A minibinder against a bacterial response regulator

The target is a bacterial response regulator with a CheY-like receiver domain and a winged-helix DNA-binding domain; the sequence may cover just one domain.

Target sequence: MREKYVLLVEDNPDDEELTIVALQENNIGNPVVVVRDGAEALDYLLGTETPHNLPVVVLLDLKLPKISGLEVLRRLRDHERTKFLPVVVLTSSREEEDRIQSYSLGANSYVRKPVDFGQFIEAVKQLGLYWLVWNEPPPQK

Starting binder, 85 residues: SSEALKALEKEYEEFLEDFSKEIEKIYDDFSDEDELDLYEVLYIFSEVRAFLKKANADQVAEGEQALKDLKAEVEGFKARYKARQ

Predicted complex (target, then binder):
Amino acid sequence: MREKYVLLVEDNPDDEELTIVALQENNIGNPVVVVRDGAEALDYLLGTETPHNLPVVVLLDLKLPKISGLEVLRRLRDHERTKFLPVVVLTSSREEEDRIQSYSLGANSYVRKPVDFGQFIEAVKQLGLYWLVWNEPPPQK
Amino acid sequence: SSEALKALEKEYEEFLEDFSKEIEKIYDDFSDEDELDLYEVLYIFSEVRAFLKKANADQVAEGEQALKDLKAEVEGFKARYKARQ
């Protein structure tokens, strides 16, 4: 069975905790791996020393130390292994979301912080990843 | 957006839902190659969705063509998956 996990890229521990609690309180059974800056994210996803199975989705904060989230996204889209990896960008406001969308930056979907379960599920549905939440099977008609 | 564009968005959403149901049935059997192929197809879905959300009434035909091409991509995916079995 394939491991189905979420990668959360978030440097703010309060935002991390809110996101993890929102997912856990709603019985998302998928593991969440957390990295805390853009360099760590790229090493995790693109590093050669300890290759990982890819996450089914990356939740990517744009405001990260070392390497920004926008640069992380750009590098992921330029790399053959991660070129099409599902990425949900975490935004802090509607204005930020609109600005980012106008530049067509290669994100699959967007969620405003603080993340809640409804937003996460809607983002997952938009990605076509209903089976990510398979602790309960996707709705049958 | 026009009523025609809203109809295309609805058709897109139904098609995505149907595809997702098909994938759920077979995902446990996926190889790494199958999973990467799926990610590419889902990325194409996201591009079509982004186009339909920002399209205007002059772009209905482009939206129709984008959805037609998306359905062909899904058929291509299914053929490649079957051939790898």
């Amino acid at each position: 069975m394939r491991e189905k996990y979420v990668l959360l890229v978030e440097d703010n521990p309060d935002d991390e905790e809110l996101t993890i609690v929102a997912l856990q309180e709603n019985n998302i059974g998928n593991p969440v791996v957390v990295v805390r800056d853009g360099a760590e994210a790229l090493d995790y996803l693109l590093g050669t020393e300890t290759p990982h199975n890819l996450p089914v989705v990356v939740l990517l904060d744009l405001k990260l130390p070392k390497i920004s989230g926008l640069e992380v996204l750009r590098r992921l889209r330029d790399h053959e292994r991660t070129k099409f990896l599902p990425v949900v960008v975490l935004t802090s406001s509607r204005e930020e979301e609109d600005r980012i969308q106008s530049y067509s930056l290669g994100a699959n979907s967007y969620v405003r912080k603080p993340v809640d379960f409804g937003q996460f599920i809607e983002a997952v549905k938009q990605l076509g990843l209903y089976w990510l939440v398979w602790n309960e099977p996707p709705p049958q008609k | 957006s026009s009523e025609a564009l809203k109809a295309l968005e609805k058709e897109y959403e139904e098609f995505l839902e149907d595809f997702s149901k098909e994938i759920e049935k077979i995902y446990d059997d996926f190889s790494d190659e199958d999973e990467l192929d799926l990610y590419e197809v889902l990325y194409i879905f996201s591009e079509v969705r982004a186009f339909l959300k920002k399209a205007n009434a002059d772009q209905v035909a482009e939206g129709e063509q984008a959805l037609k091409d998306l359905k062909a991509e899904v058929e291509g995916f299914k053929a490649r998956y079957k051939a790898r079995q």

All structures and binding outcomes here are predicted rather than measured.

1. In the D28L and K54F variant, the binder's predicted hold on the target is essentially unchanged. Leu28, in binder helix 1, gives up a faint contact with target Met1 and Lys4, while Phe54 in helix 2 reaches target Gln101 and Ser102. The pose shifts, drawing binder Tyr27 off target Arg2 and Lys4 and pairing binder Glu35 with that lysine. Gains and losses may cancel, and the starting design remains the baseline.

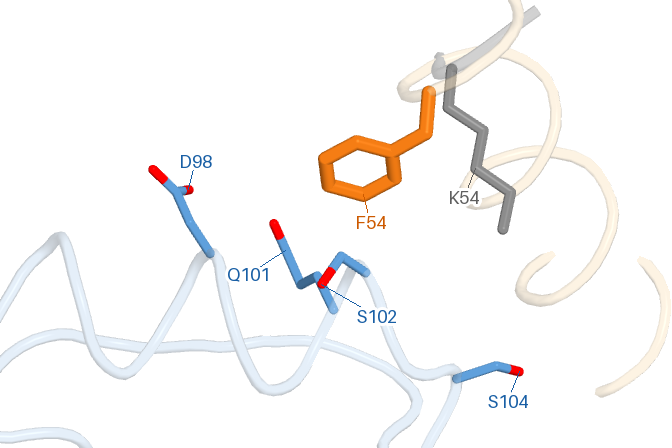
K54F, with the old side chain gray, the new one orange, and target Asp98, Gln101, Ser102 and Ser104 blue. Here and below, any dashes link polar atoms that lie close in one sampled model; only those that persist from model to model count as bonds in the text.

2. Predicted binding verdict, I23G, Y27I and S46Y in the binder: worsened. In the baseline, helix 1 residues Ile23 and Tyr27 lie against target Trp131, and Ser46 in helix 2 grazes target Asn108. The variant cannot be placed reliably, so its contacts are unknown. Lost nonpolar surface, a helix loosened by glycine, or crowding by the new tyrosine could each contribute. The replacements are dropped.

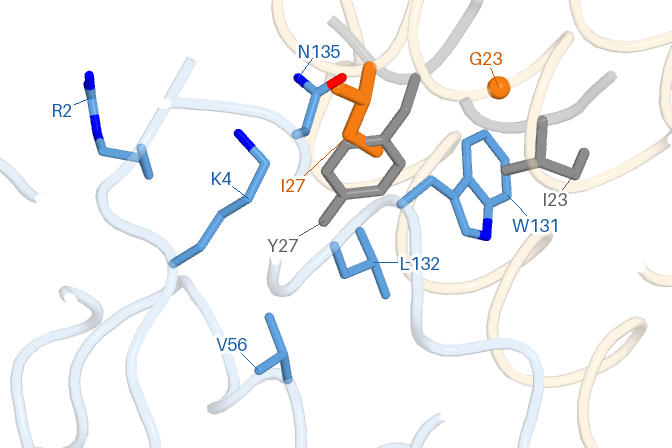
Y27I and I23G, shown with target Arg2, Lys4, Trp131 and Leu132.

3. For D32E and E35Q, predicted binding improves relative to the baseline. Both original acids, early in helix 2, form salt bridges with target Arg2. Binder Glu32, longer by a methylene, now pairs with target Arg81, while the neutral Gln35 still rests against target Arg2. Binder Tyr39 also gains contact with target Leu54. Engaging a separate arginine may be more useful than clustering acids around the same one. Both replacements enter the baseline.

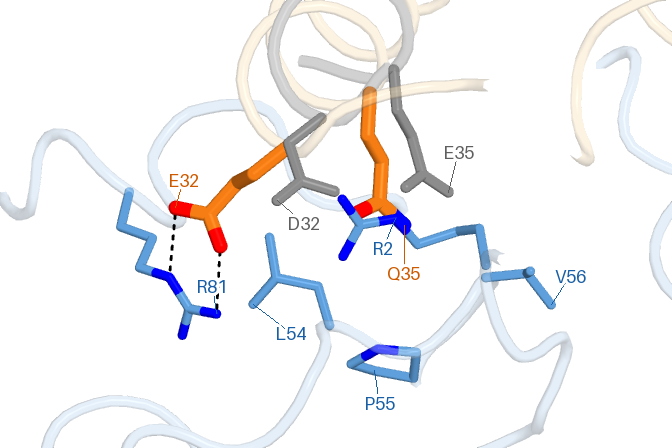
E35Q and D32E, shown with target Arg2, Leu54 and Arg81.

4. With E17L, I23L and D28G in place, computed binding stays about level. Along helix 1, Leu17 finds target Tyr130, but Leu23 loses the isoleucine's contact with target Trp131. Binder Gly28 trades a salt bridge to target Lys4 for a hydrogen bond between its backbone and that of target Arg2, which requires no side chain. These exchanges appear to balance, and none is kept.

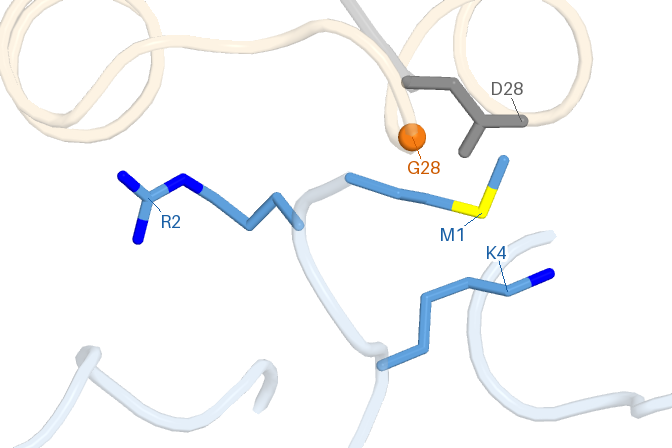
D28G, shown with target Met1, Arg2 and Lys4.

5. The binder bearing L16F, R49N and K54S is predicted to underperform the baseline. Phe16 in helix 1 keeps the leucine's contact with target Gly128 and adds target Leu127. In helix 2, the shorter Asn49 loses the arginine's contact with target Gln126, and position 54 has no steady partner before or after. The lost reach at 49 is a plausible cause, though it is not tested alone. The baseline stands.

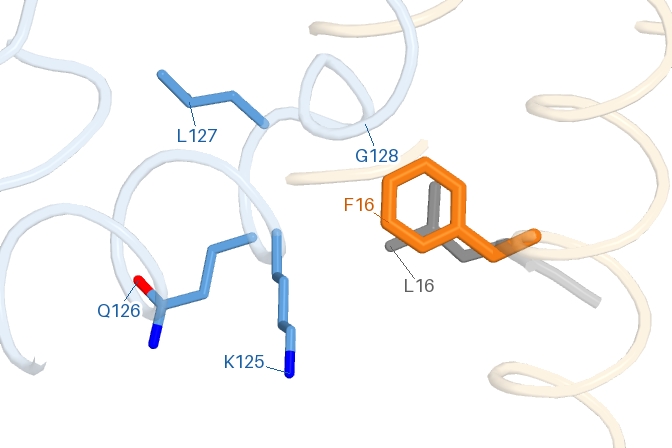
L16F, shown with target Lys125, Gln126, Leu127 and Gly128.

6. In the S20N and E24D variant, the binder's modelled hold is about the same. Its pose, however, is different. Ser20 and Glu24 in helix 1 both meet target Trp131, whereas Asn20 hydrogen-bonds to target Glu80 and Asp24 forms a salt bridge with target Lys83. Because these residues now face another patch, the result says little about their fit at the original one. Neither is kept.

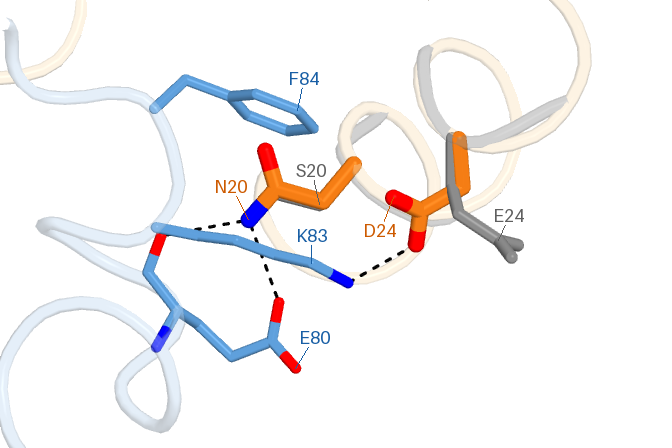
S20N and E24D, with the old binder overlaid on the new pose beside target Glu80, Lys83 and Phe84.

7. Predicted binding verdict, E32R and L36Q in the binder: greatly worsened. Reversing the charge at binder position 32 removes the salt bridge to target Arg81 and probably introduces repulsion. The pose shifts, bringing binder Gln36 against target Trp131, while binder Glu24 and Tyr27 lose that tryptophan and binder Leu16 leaves target Gly128. The pair is discarded.

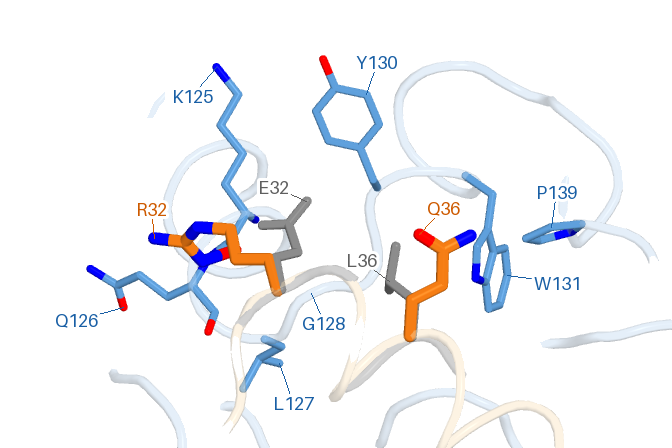
E32R and L36Q, with the old binder overlaid on the new pose beside target Lys125, Gln126, Gly128 and Trp131.

8. For E32Y and E40D, predicted binding deteriorates sharply from the baseline. No dependable pose emerges, so only the old contacts offer clues. Tyrosine cannot supply the charge that binder Glu32 presents to target Arg81, and aspartate may be too short to lie against target Phe84 as Glu40 in helix 2 does. Both glutamates stay.

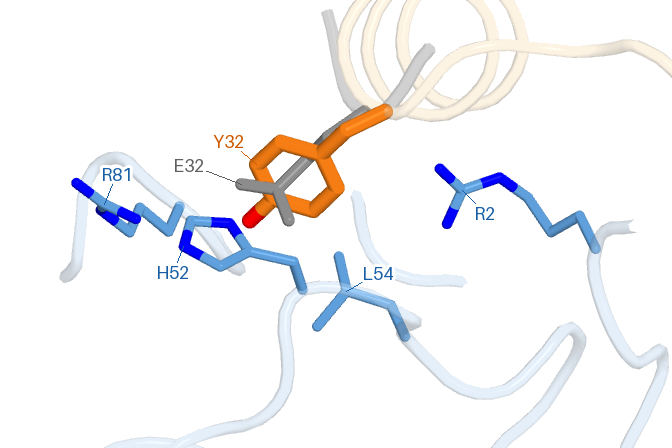
E32Y, shown with target Arg2, His52, Leu54 and Arg81.

9. With Y27A, L36F and Y43W in place, expected binding falls steeply. Binder Ala27 still touches target Trp131 but lacks the tyrosine's reach to target Arg2, Lys4 and Leu132. In helix 2, Phe36 settles against target Leu54 as binder Tyr39 loses it, and Trp43 adds target Arg77 and Asn108. The larger rings may disturb the existing fit while alanine leaves a gap. The baseline is retained.

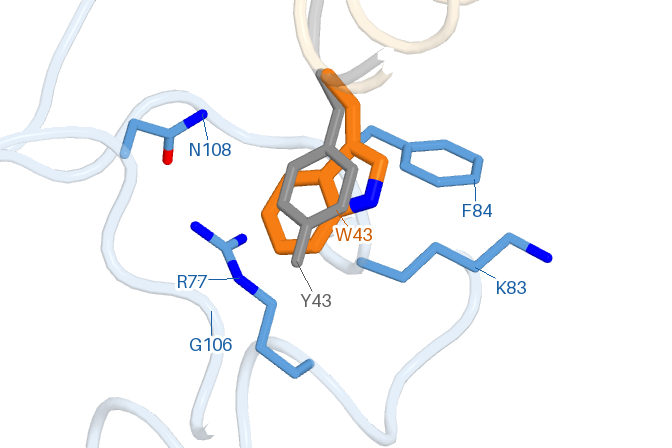
Y43W, shown with target Arg77, Phe84, Gly106 and Asn108.

10. The binder bearing L16I, E32I and Y43D is predicted to perform far below the baseline. Its position on the target is uncertain. Isoleucine cannot reproduce binder Glu32's salt bridge to target Arg81, and a small, charged aspartate seems a poor substitute for binder Tyr43's ring against target Phe84 and Gly106. Branched Ile16 may also suit helix 1 less well than leucine. Nothing carries forward.

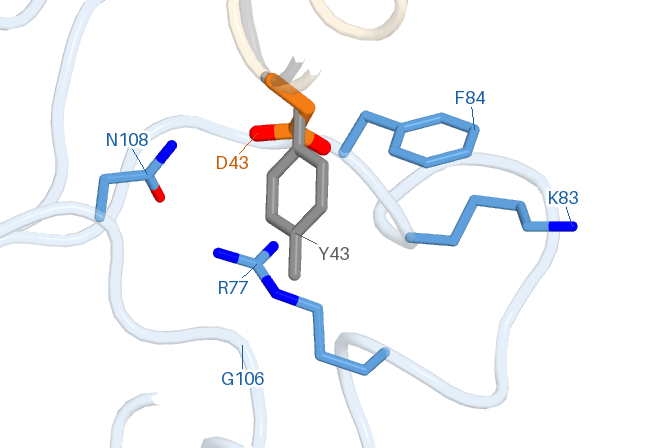
Y43D, overlaid on the earlier design's pose beside target Arg77, Phe84 and Gly106.

11. In the L16P and S31R variant, the binder's predicted hold is much weaker. In the baseline, binder Leu16 sits against target Gly128 and loop residue Ser31 brushes target Arg2; the variant has no trustworthy pose to compare. Proline lacks the backbone hydrogen that a helix needs and may distort helix 1, while the new arginine could repel target Arg2. Both are dropped.

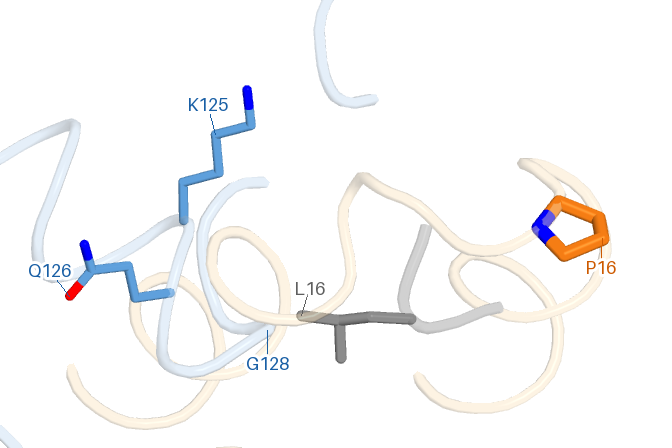
L16P, overlaid on the earlier design's pose beside target Lys125, Gln126 and Gly128.

12. Predicted binding verdict, E24A and L36Q in the binder: improved. Binder Gln36 hydrogen-bonds to the backbone of target Arg81, a residue the leucine only skims. Binder Ala24 stays against target Trp131, which now meets binder Glu17 and Lys21 instead of Ile23 and Tyr27, perhaps because alanine leaves room for a rearrangement. Both replacements join the baseline. L36Q also appears in step 7, which points to E32R as the likelier cause of that loss.

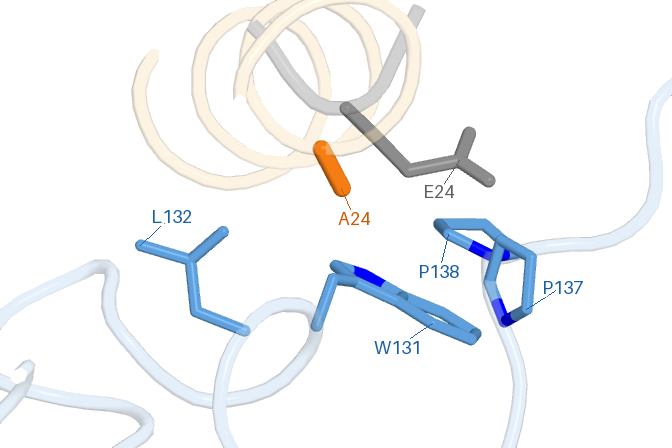
E24A, shown with target Trp131, Leu132, Pro137 and Pro138.

13. For Y12E, S46Q and K54E, computed binding improves on the baseline. Where binder Ser46 has no steady partner, the longer Gln46 hydrogen-bonds to the backbone of target Gln126 and lies against target Leu127. Binder Arg49 gains a bond to the same residue's backbone. Neither Glu12 in helix 1 nor Glu54 in helix 2 makes lasting contact, so Gln46 offers the most direct explanation, though its effect is not isolated. All three are kept.

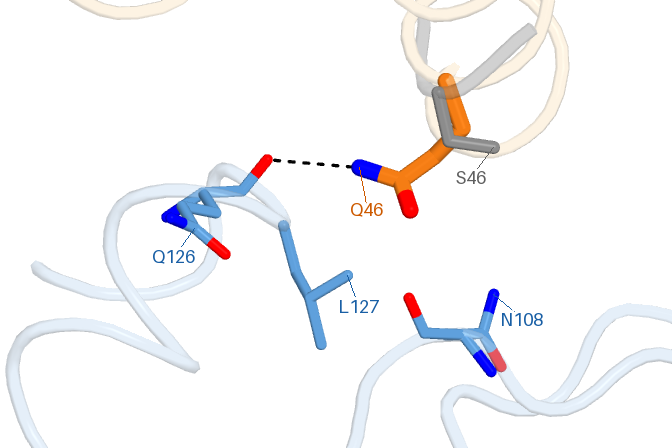
S46Q, shown with target Asn108, Gln126 and Leu127.

14. With F30L, Q36L and Q46S in place, predicted binding falls. Returning binder positions 36 and 46 to their starting residues removes the hydrogen bonds to the target backbone at Arg81 and Gln126. In the binder's loop, Leu30 only grazes target Arg2, which Phe30 holds through packing and a backbone hydrogen bond. The result fits a useful role for the glutamines, although the loop change may share the blame. The baseline stands.

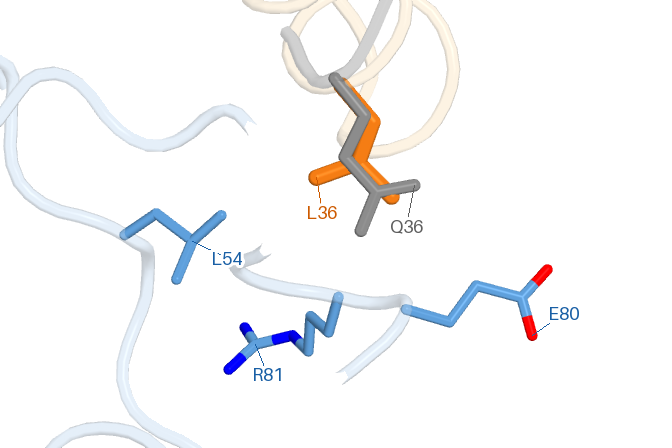
Q36L, shown with target Leu54, Glu80 and Arg81.

15. The binder bearing E17M, D28R and E40R is expected to underperform the baseline. Binder Met17 lies against target Tyr130, giving up the glutamate's hydrogen bond to target Trp131. Binder Arg28 loses the aspartate's salt bridge to target Lys4 and backbone bond to target Arg2, while binder Arg40 still contacts target Phe84. The pose shifts, possibly because a positive charge is unwelcome beside the target's basic N-terminus. None is adopted.

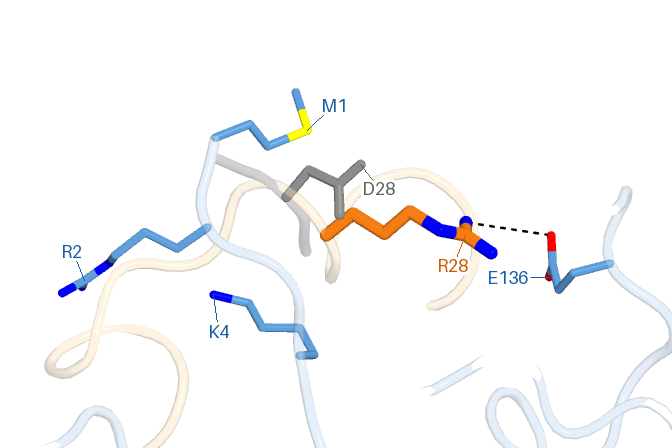
D28R, shown with target Met1, Arg2, Lys4 and Glu136.

16. In the A24M and E40I variant, the binder's modelled hold is far weaker. Binder Met24 extends past target Trp131 to Asn135 and Glu136, and binder Ile40 keeps contact with target Phe84. However, binder Glu17 loses its hydrogen bond to target Trp131, and binder Gln35 no longer rests on target Leu54. Methionine may disturb the fit around the tryptophan, but the contacts do not fully explain so large a drop. Both are discarded.

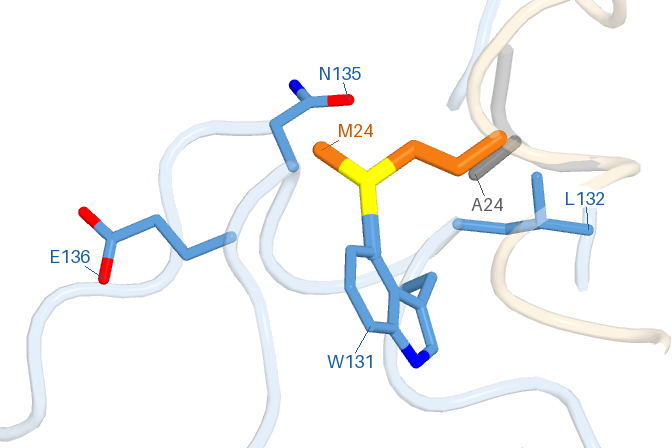
A24M, shown with target Trp131, Leu132, Asn135 and Glu136.

The best design is the one from step 13, carrying Y12E, E24A, D32E, E35Q, L36Q, S46Q and K54E. It is predicted to bind far better than the start, and its interface is modelled with confidence.

Final binder: SSEALKALEKEEEEFLEDFSKEIAKIYDDFSEEDQQDLYEVLYIFQEVRAFLKEANADQVAEGEQALKDLKAEVEGFKARYKARQ

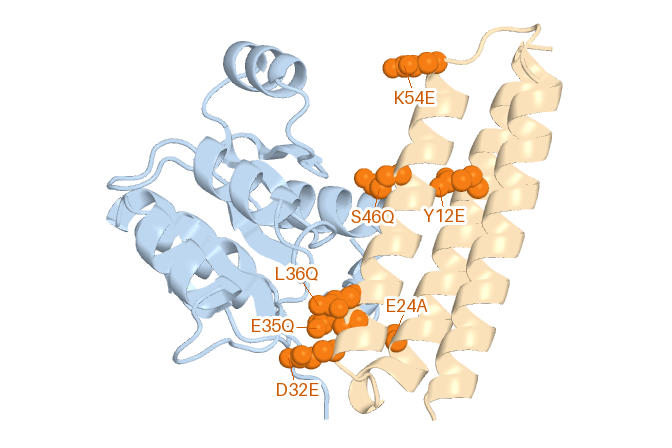
The whole final complex, with the target pale blue, the binder pale orange, and side chains that differ from the start as orange spheres.

On binder helix 2, the predictions favor a glutamate at 32 facing target Arg81, and glutamines at 35, 36 and 46 that hydrogen-bond to the target backbone at Leu54, Arg81 and Gln126, respectively. The long binder Arg49 supports the last of these sites. Binder Tyr39, never varied, covers the nonpolar patch of target Leu54, Phe84, Leu85 and Pro86, with binder Glu40 and Tyr43 also resting against target Phe84.

On helix 1 and the loop, they favor Leu16 against target Gly128 and a small Ala24 that shares target Trp131 with binder Glu17 and Lys21. Aromatic residues at binder positions 27 and 30 meet the target's N-terminal segment. Binder Asp28 complements target Lys4, though variants with leucine or glycine there hold level.

The predictions disfavor variants that remove the acid at binder position 32, put arginine near the target's basic N-terminus, place proline at 16 or glycine at 23, or replace binder Leu16, Tyr27, Glu40 or Tyr43. Added bulk does not reliably help, even when it adds contacts. Every step combines replacements, so these preferences for individual positions remain inferences.